User: My target is sulfate adenylyltransferase from Alteromonadales: MRFIKTKKVSLLKKFIFTALLLYISNLYTYASSSLSFNTSKLISTLSKNYGERAALRGKAWLKLLNERYDSEQDKLLRTNRFFNQLRFTTDKKLWGESNYWATPVEFIGVNAGDCEDFALAKYFTLLAIGVDDEKLRIVMVKSLTLNQYHMVVAYYETPTAEPLILDNIDGRIKKSNNRKDLVPIYSFNGKKLWLNNEKRQGRVAGKPSRLKRWNDLNIRMGLNKLKQPVLSME

The starting minibinder is: MKNFSDDEFEEFFELFEALVDEYKKNGNDFAAEYFPDGSLSEKGMKKALEKYSKFYLGKDFDGADELFEKFMKRRQ

Predicted complex (target, then binder):
Amino acid sequence: MRFIKTKKVSLLKKFIFTALLLYISNLYTYASSSLSFNTSKLISTLSKNYGERAALRGKAWLKLLNERYDSEQDKLLRTNRFFNQLRFTTDKKLWGESNYWATPVEFIGVNAGDCEDFALAKYFTLLAIGVDDEKLRIVMVKSLTLNQYHMVVAYYETPTAEPLILDNIDGRIKKSNNRKDLVPIYSFNGKKLWLNNEKRQGRVAGKPSRLKRWNDLNIRMGLNKLKQPVLSME
Amino acid sequence: MKNFSDDEFEEFFELFEALVDEYKKNGNDFAAEYFPDGSLSEKGMKKALEKYSKFYLGKDFDGADELFEKFMKRRQ
Repeated sequence: MRFIKTKKVSLLKKFIFTALLLYISNLYTYASSSLSFNTSKLISTLSKNYGERAALRGKAWLKLLNERYDSEQDKLLRTNRFFNQLRFTTDKKLWGESNYWATPVEFIGVNAGDCEDFALAKYFTLLAIGVDDEKLRIVMVKSLTLNQYHMVVAYYETPTAEPLILDNIDGRIKKSNNRKDLVPIYSFNGKKLWLNNEKRQGRVAGKPSRLKRWNDLNIRMGLNKLKQPVLSME
Repeated sequence: MKNFSDDEFEEFFELFEALVDEYKKNGNDFAAEYFPDGSLSEKGMKKALEKYSKFYLGKDFDGADELFEKFMKRRQ
């Protein structure tokens, strides 16, 4: 009886500890992720709203989300490569309106987007696979090469590090000093908004909630508010 | 103001208001770059908006008067 009681108490403590770790892990995952959906519904939702090719892209995206990574640099490379395979088009052609910030689900679903859609999808995917928000910024830039606005992701390994730039136009991940063709205008992540000046210095100037399109995107995040394009890319 | 939608102008005004608020709070040398007179009067705000618009929209931008009229209407 004493041997059975001792073994039963030890197994119960292990079960409770394991369950607590799983509960904390699930809370942390949902709290750190802004994707806001149950992955079991993703594939069927993509198939119903955008068709079978969208569902296949969704399966590839789930593989990316559930993969084990050896380093944060591998997370950056794999995420950048995945989204850079999607088609570029203007928001006006695709959605019938300029400067629409598509959710990652909408972007994958329609197989196309503008520069902001690439940057946003990469940002939210990197968060979902465990890159800290404090290491990430979405950066609005003026492209000197294209003479137009462009949006990229910046990754800071440490707070003072020179960032790595994830870009849909140049698929090679480069440090910002090798991207002097990009002039920063402003940047943000889930917590902070930075403004730049003519010297390209970034200063915190509030929270991203000052941006109405950021707020609108976060309300639409998930599976329940998927917009249909006015142009079929499939 | 070719190639900018109403939503793109709205974003510009959101960022300019953030710059104004930063200057009001701290008067820091970063935001003070846009307010060389130190003035938050209508004239000072118009000068700041002109400078920020050339940074944001390009050095050749010359629509600051019209942009400022839109900004003042937006704040109503």

How does it sit?

Advisor: All structures and binding effects here come from prediction, not laboratory measurement. The binder has 76 residues, so higher numbers always belong to the target. Its acidic first helix meets target Arg210, Lys212 and Arg213, and rests leucines on Tyr186, Leu193 and Leu195. Aromatic residues in helices two and three cover nearby target strands.

User: In the binder, Glu10 touches Lys212 and Asp29 forms a salt bridge with Arg203. Predict the outcome of glutamate 10 to lysine with aspartate 29 to phenylalanine.

Advisor: Complex formation is predicted to be strongly disfavoured, and no reliable pose emerges. Removing two acids beside basic target residues probably costs attraction.

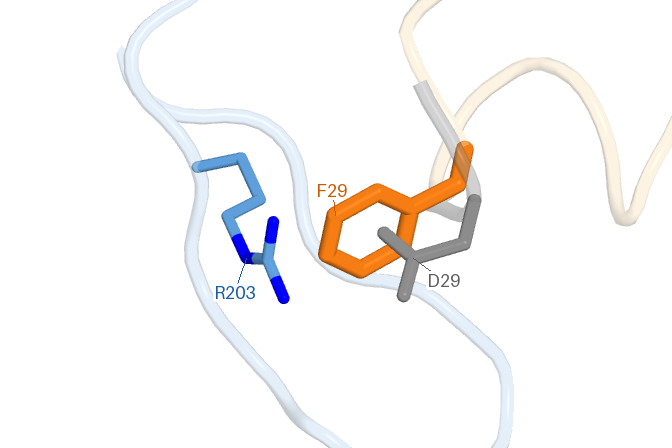
Aspartate 29 to phenylalanine, overlaid on the earlier pose near Arg203, with the old side chain gray, the new orange and the target blue. The close-ups each come from a single predicted structure, whose polar contacts are dashed; some don't hold up in repeat predictions, and the text doesn't count them.

User: Glu14 touches Leu211 and hydrogen-bonds to the Lys212 backbone; Lys51 grazes Glu198. Does glutamate 14 to glutamine with lysine 51 to histidine push affinity up or down?

Advisor: Far down, in the prediction. The mutant cannot be placed confidently. Glutamine can still hydrogen-bond, so lost charge may matter, though neither change is isolated.

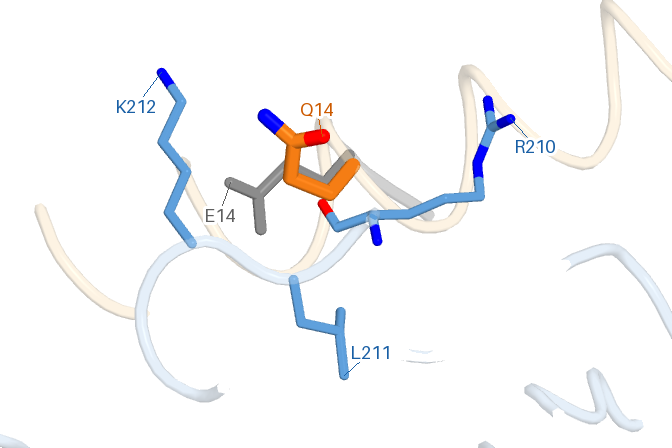
Glutamate 14 to glutamine, overlaid on the earlier pose beside target Arg210, Leu211 and Lys212.

User: In helix two, Phe30 covers Leu195, Asn196, Asn197, Gln201 and Arg203, while Tyr34 meets Asn197. Does phenylalanine 30 to aspartate with tyrosine 34 to phenylalanine tighten or loosen the complex?

Advisor: It loosens the modelled complex greatly, leaving no trustworthy pose. A small acid probably cannot replace a ring spread across the target's strands.

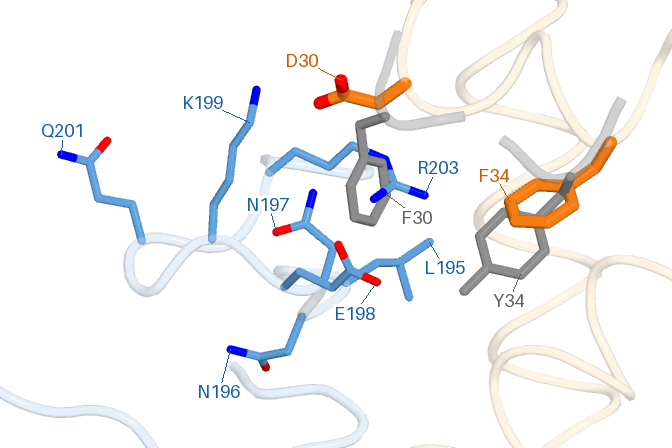
Phenylalanine 30 to aspartate and tyrosine 34 to phenylalanine, near target Leu195, Asn197 and Arg203.

User: I only have budget for improvements. Does phenylalanine 30 to lysine, at that same patch, qualify alongside glutamate 33 to aspartate? Glu33 touches Asn197, close to the like-charged Glu198.

Advisor: It doesn't; predicted binding drops steeply, again without a dependable pose. Both mutants lacking Phe30 suggest its ring matters, although each carries a second change.

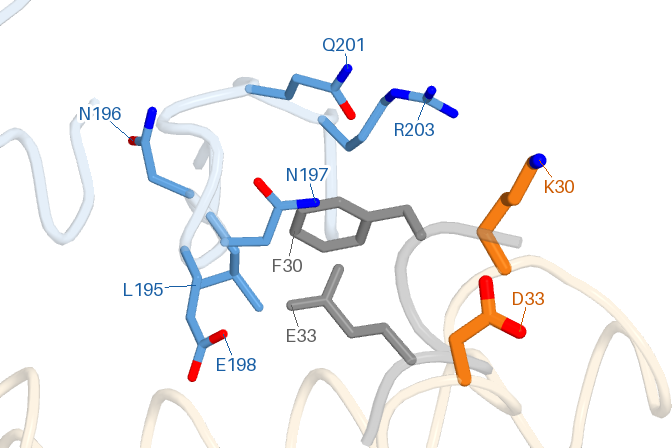
Phenylalanine 30 to lysine and glutamate 33 to aspartate, overlaid on the earlier pose near target Leu195, Asn197 and Glu198.

User: In helix one, Glu8 touches Asn99 and Ala18 touches Arg210. Should I prioritize glutamate 8 to aspartate with alanine 18 to isoleucine?

Advisor: Yes; predicted binding rises, and this becomes the parent sequence. Asp8 meets Tyr149, while Ile18 reaches Leu193 and Leu195 as well as Arg210. Binder Glu22 picks up Ala205, and Leu15 leaves Leu195. Isoleucine plausibly fills hydrophobic space that alanine leaves empty, but Asp8 may contribute.

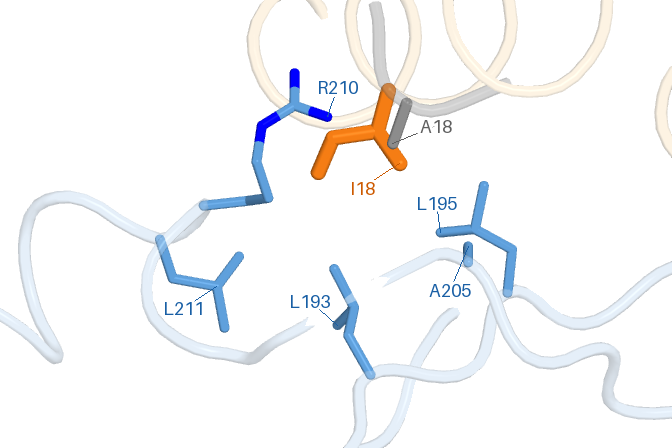
Alanine 18 to isoleucine among target Leu193, Leu195 and Arg210.

User: Asp29 pairs with Arg203. Tyr56, in helix three, lies against Met140, Tyr149 and Ile185, with backbone hydrogen bonds to Lys142 and Tyr149. Is aspartate 29 to glutamate with tyrosine 56 to glutamate a gain or a loss?

Advisor: A large predicted loss. Glu29 holds no lasting contact, while Glu56 hydrogen-bonds to Tyr149 and touches Ile185. Losing the salt bridge and the aromatic packing could both hurt.

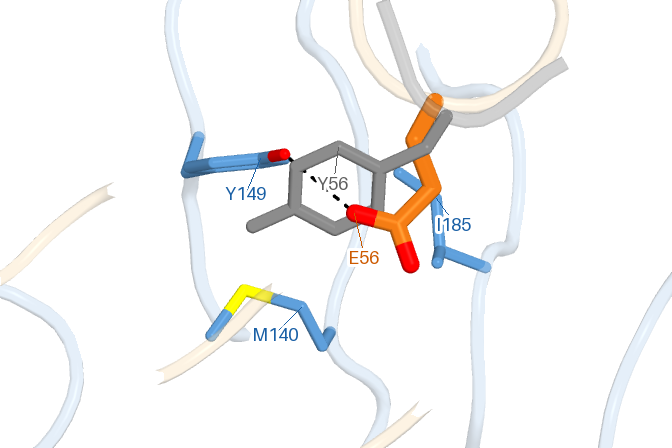
Tyrosine 56 to glutamate beside target Met140, Tyr149 and Ile185.

User: Ile18 contacts Leu193, Leu195 and Arg210; Glu22 contacts Ala205. What do you predict for isoleucine 18 to proline with glutamate 22 to glutamine?

Advisor: Complex formation is predicted to be heavily disfavoured, with no credible pose. Proline likely disrupts helix one and gives up hydrophobic packing.

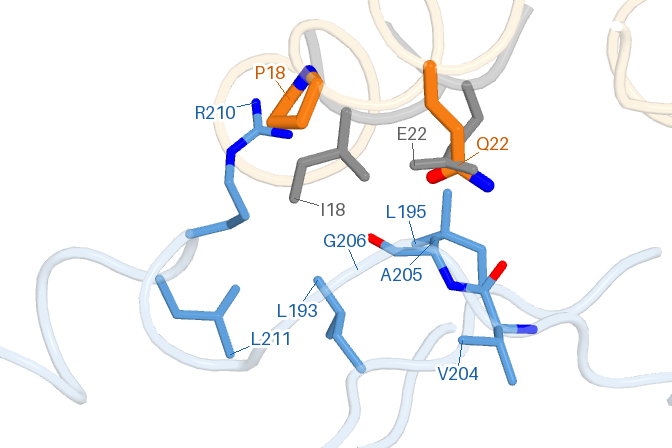
Isoleucine 18 to proline and glutamate 22 to glutamine, overlaid on the earlier pose near target Leu193, Leu195 and Ala205.

User: Glu11 touches and hydrogen-bonds to Tyr186; Glu17 brushes Arg210. Which way does glutamate 11 to lysine with glutamate 17 to arginine move affinity?

Advisor: Sharply down, as modelled. The binder shifts: Lys11 pairs with Glu198, Arg17 approaches the like-charged Lys142, Glu22 leaves Ala205, and Phe30 loses Asn196 and Asn197. Reversing two charges probably spoils helix one's match with the target's basic patch.

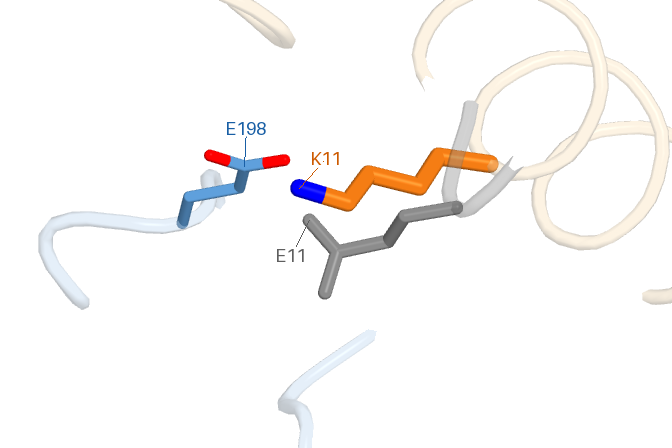
Glutamate 11 to lysine near target Glu198, with the old binder overlaid on the new pose.

User: Asp8 rests on Tyr149 and Glu22 on Ala205. Does aspartate 8 to lysine with glutamate 22 to tyrosine tighten or loosen the complex?

Advisor: Neither; modelled binding is about the same, so the parent sequence stays. Lys8 keeps Tyr149, Tyr22 spans Arg203 and Ala205, and binder Tyr34 gains Asn197. The changes may be individually neutral or may cancel.

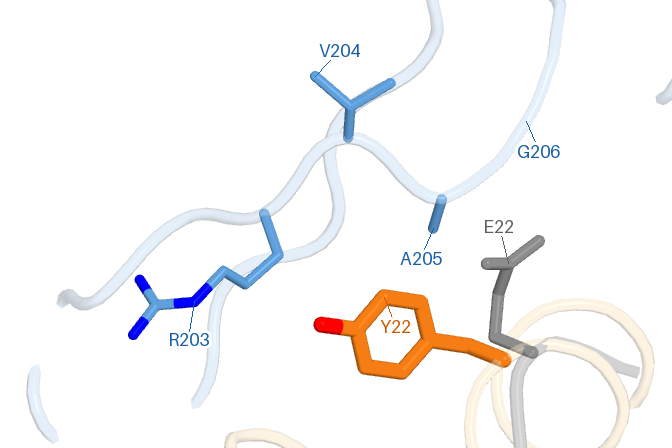
Glutamate 22 to tyrosine beside target Arg203, Val204 and Ala205.

User: In helix three, Ser53 has no stable target contact, while Phe55 covers Ile185, Asn196, Asn197 and Glu198. Does serine 53 to tryptophan with phenylalanine 55 to glutamate merit my budget?

Advisor: It doesn't; computed binding falls a long way. Neither new residue holds the target, and binder Glu11 stops packing against Tyr186. Replacing a well-packed ring with an acid near Glu198 is the likelier cause.

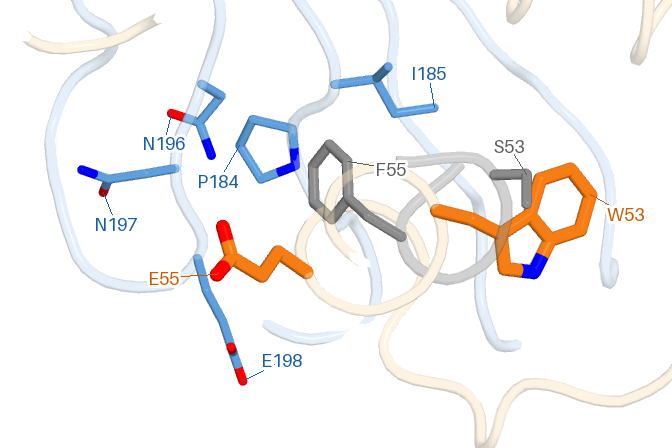
Serine 53 to tryptophan and phenylalanine 55 to glutamate, with target Ile185, Asn197 and Glu198.

User: Glu14 meets Leu211 and the Lys212 backbone; Leu57 skims Lys142 and Tyr149. Should I prioritize glutamate 14 to aspartate with leucine 57 to alanine?

Advisor: No; predicted binding falls. Asp14 touches Lys212 and forms a salt bridge with it, and Ala57 makes a backbone hydrogen bond to Lys142. These perhaps fail to replace the longer glutamate's contacts or the leucine's bulk.

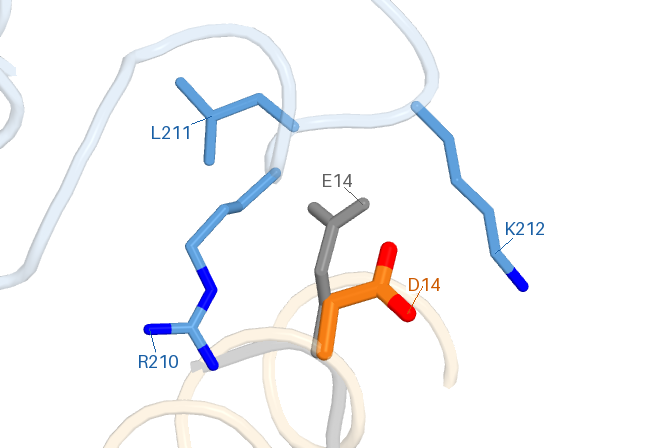
Glutamate 14 to aspartate beside target Arg210, Leu211 and Lys212.

User: Asp7 touches Asn99, and loop residue Asn28 scarcely reaches Arg203 and Val204. Does aspartate 7 to asparagine with asparagine 28 to glutamine push affinity up or down?

Advisor: Neither direction, the prediction suggests, so neither change is kept. Both new residues lack steady contacts, while binder Met1 gains Cys115 and His150. These two positions seem peripheral.

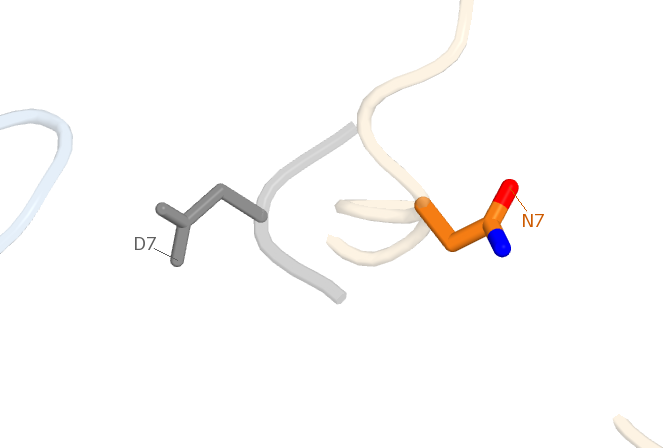
Aspartate 7 to asparagine, with the old binder overlaid on the new pose and no target residue close enough to draw.

User: Glu11 hydrogen-bonds to Tyr186, and Glu22 touches Ala205. Does glutamate 11 to aspartate with glutamate 22 to tyrosine tighten or loosen the complex?

Advisor: It tightens the modelled complex, and both changes join the parent sequence. Asp11 forms a salt bridge with Arg213, and Tyr22 lies across Arg203, Val204 and Ala205. Binder Glu10 pairs with Lys212, while Glu14 moves its packing from Leu211 to Lys212. Charge pairing and broader packing may both help; Tyr22 brings no net gain alongside Lys8, so it cannot take sole credit.

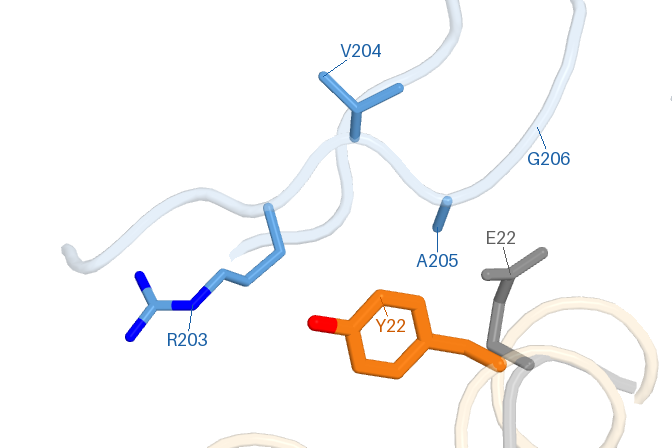
Glutamate 22 to tyrosine with target Arg203, Val204, Ala205 and Gly206.

User: Neither Ser41, in a loop, nor Leu49, in helix three, steadily contacts the target. Is serine 41 to aspartate with leucine 49 to phenylalanine a gain or a loss?

Advisor: Seemingly a wash in the model, so the parent sequence stands. Binder Phe4 gains Tyr149 and Glu33 gains Asn197, but both changed residues stay off the interface, which probably explains it.

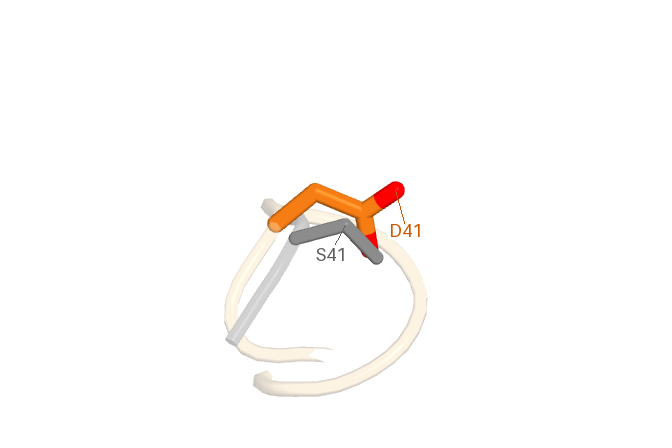
Serine 41 to aspartate, with no target residue near enough to show.

User: Asp8 now hydrogen-bonds to Asn99, and Leu57 grazes Tyr149. Does aspartate 8 to serine with leucine 57 to alanine qualify for my budget?

Advisor: It doesn't; expected binding drops markedly. Neither new residue keeps a target contact, and binder Phe55 loses Asn196, Asn197 and Glu198, although Met1 gains Asp114, Leu146 and His150. Both Ala57 mutants fare worse, hinting that Leu57 supports helix three, but neither isolates it.

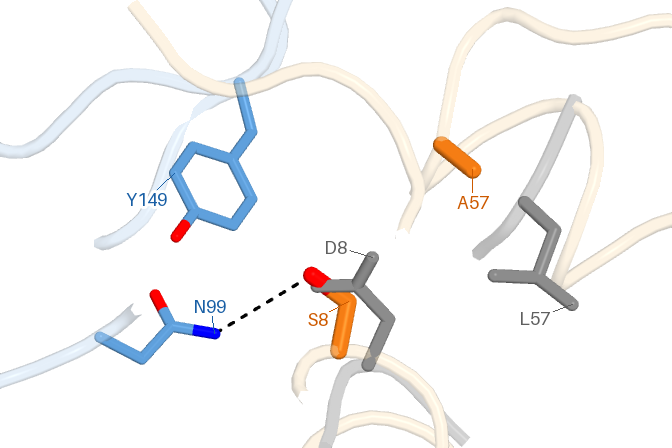
Aspartate 8 to serine and leucine 57 to alanine, with target Asn99 and Tyr149.

User: Which design comes out best, and what does this target want?

Advisor: The best design is: MKNFSDDDFEDFFELFEILVDYYKKNGNDFAAEYFPDGSLSEKGMKKALEKYSKFYLGKDFDGADELFEKFMKRRQ

It carries glutamate 8 to aspartate, glutamate 11 to aspartate, alanine 18 to isoleucine and glutamate 22 to tyrosine. Its predicted binding is far better than the start's, with a confidently modelled interface.

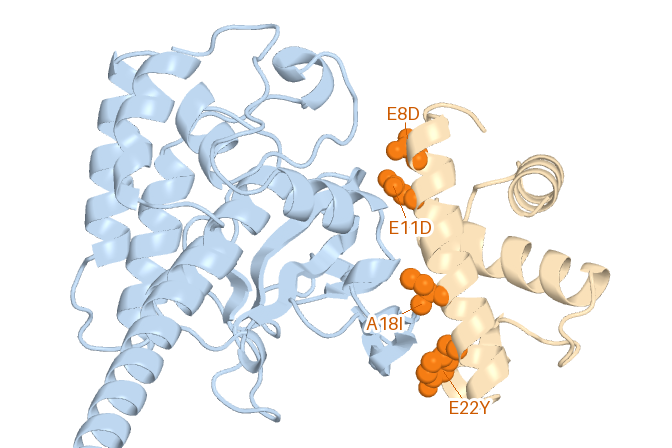
The final complex, with the target pale blue, the binder pale orange and the changed side chains as orange spheres.

The predictions favor acids at binder positions 10, 11, 14 and 21, facing target Arg210, Lys212 and Arg213. Beside them, they favor hydrophobic Leu15, Ile18 and Leu19 over target Tyr186, Leu193 and Leu195. Aromatic rings suit the exposed strands: Tyr22 on Arg203 through Ala205, Phe30 and Phe55 around Asn197, and Tyr56 on Tyr149 and Ile185.

Because the changes come in pairs, individual roles remain inferences. Still, the predictions argue against positive charges on helix one's acidic face at 10 or 11, proline within that helix, charged replacements for the rings at 30, 55 and 56, and trimming Leu57 to alanine.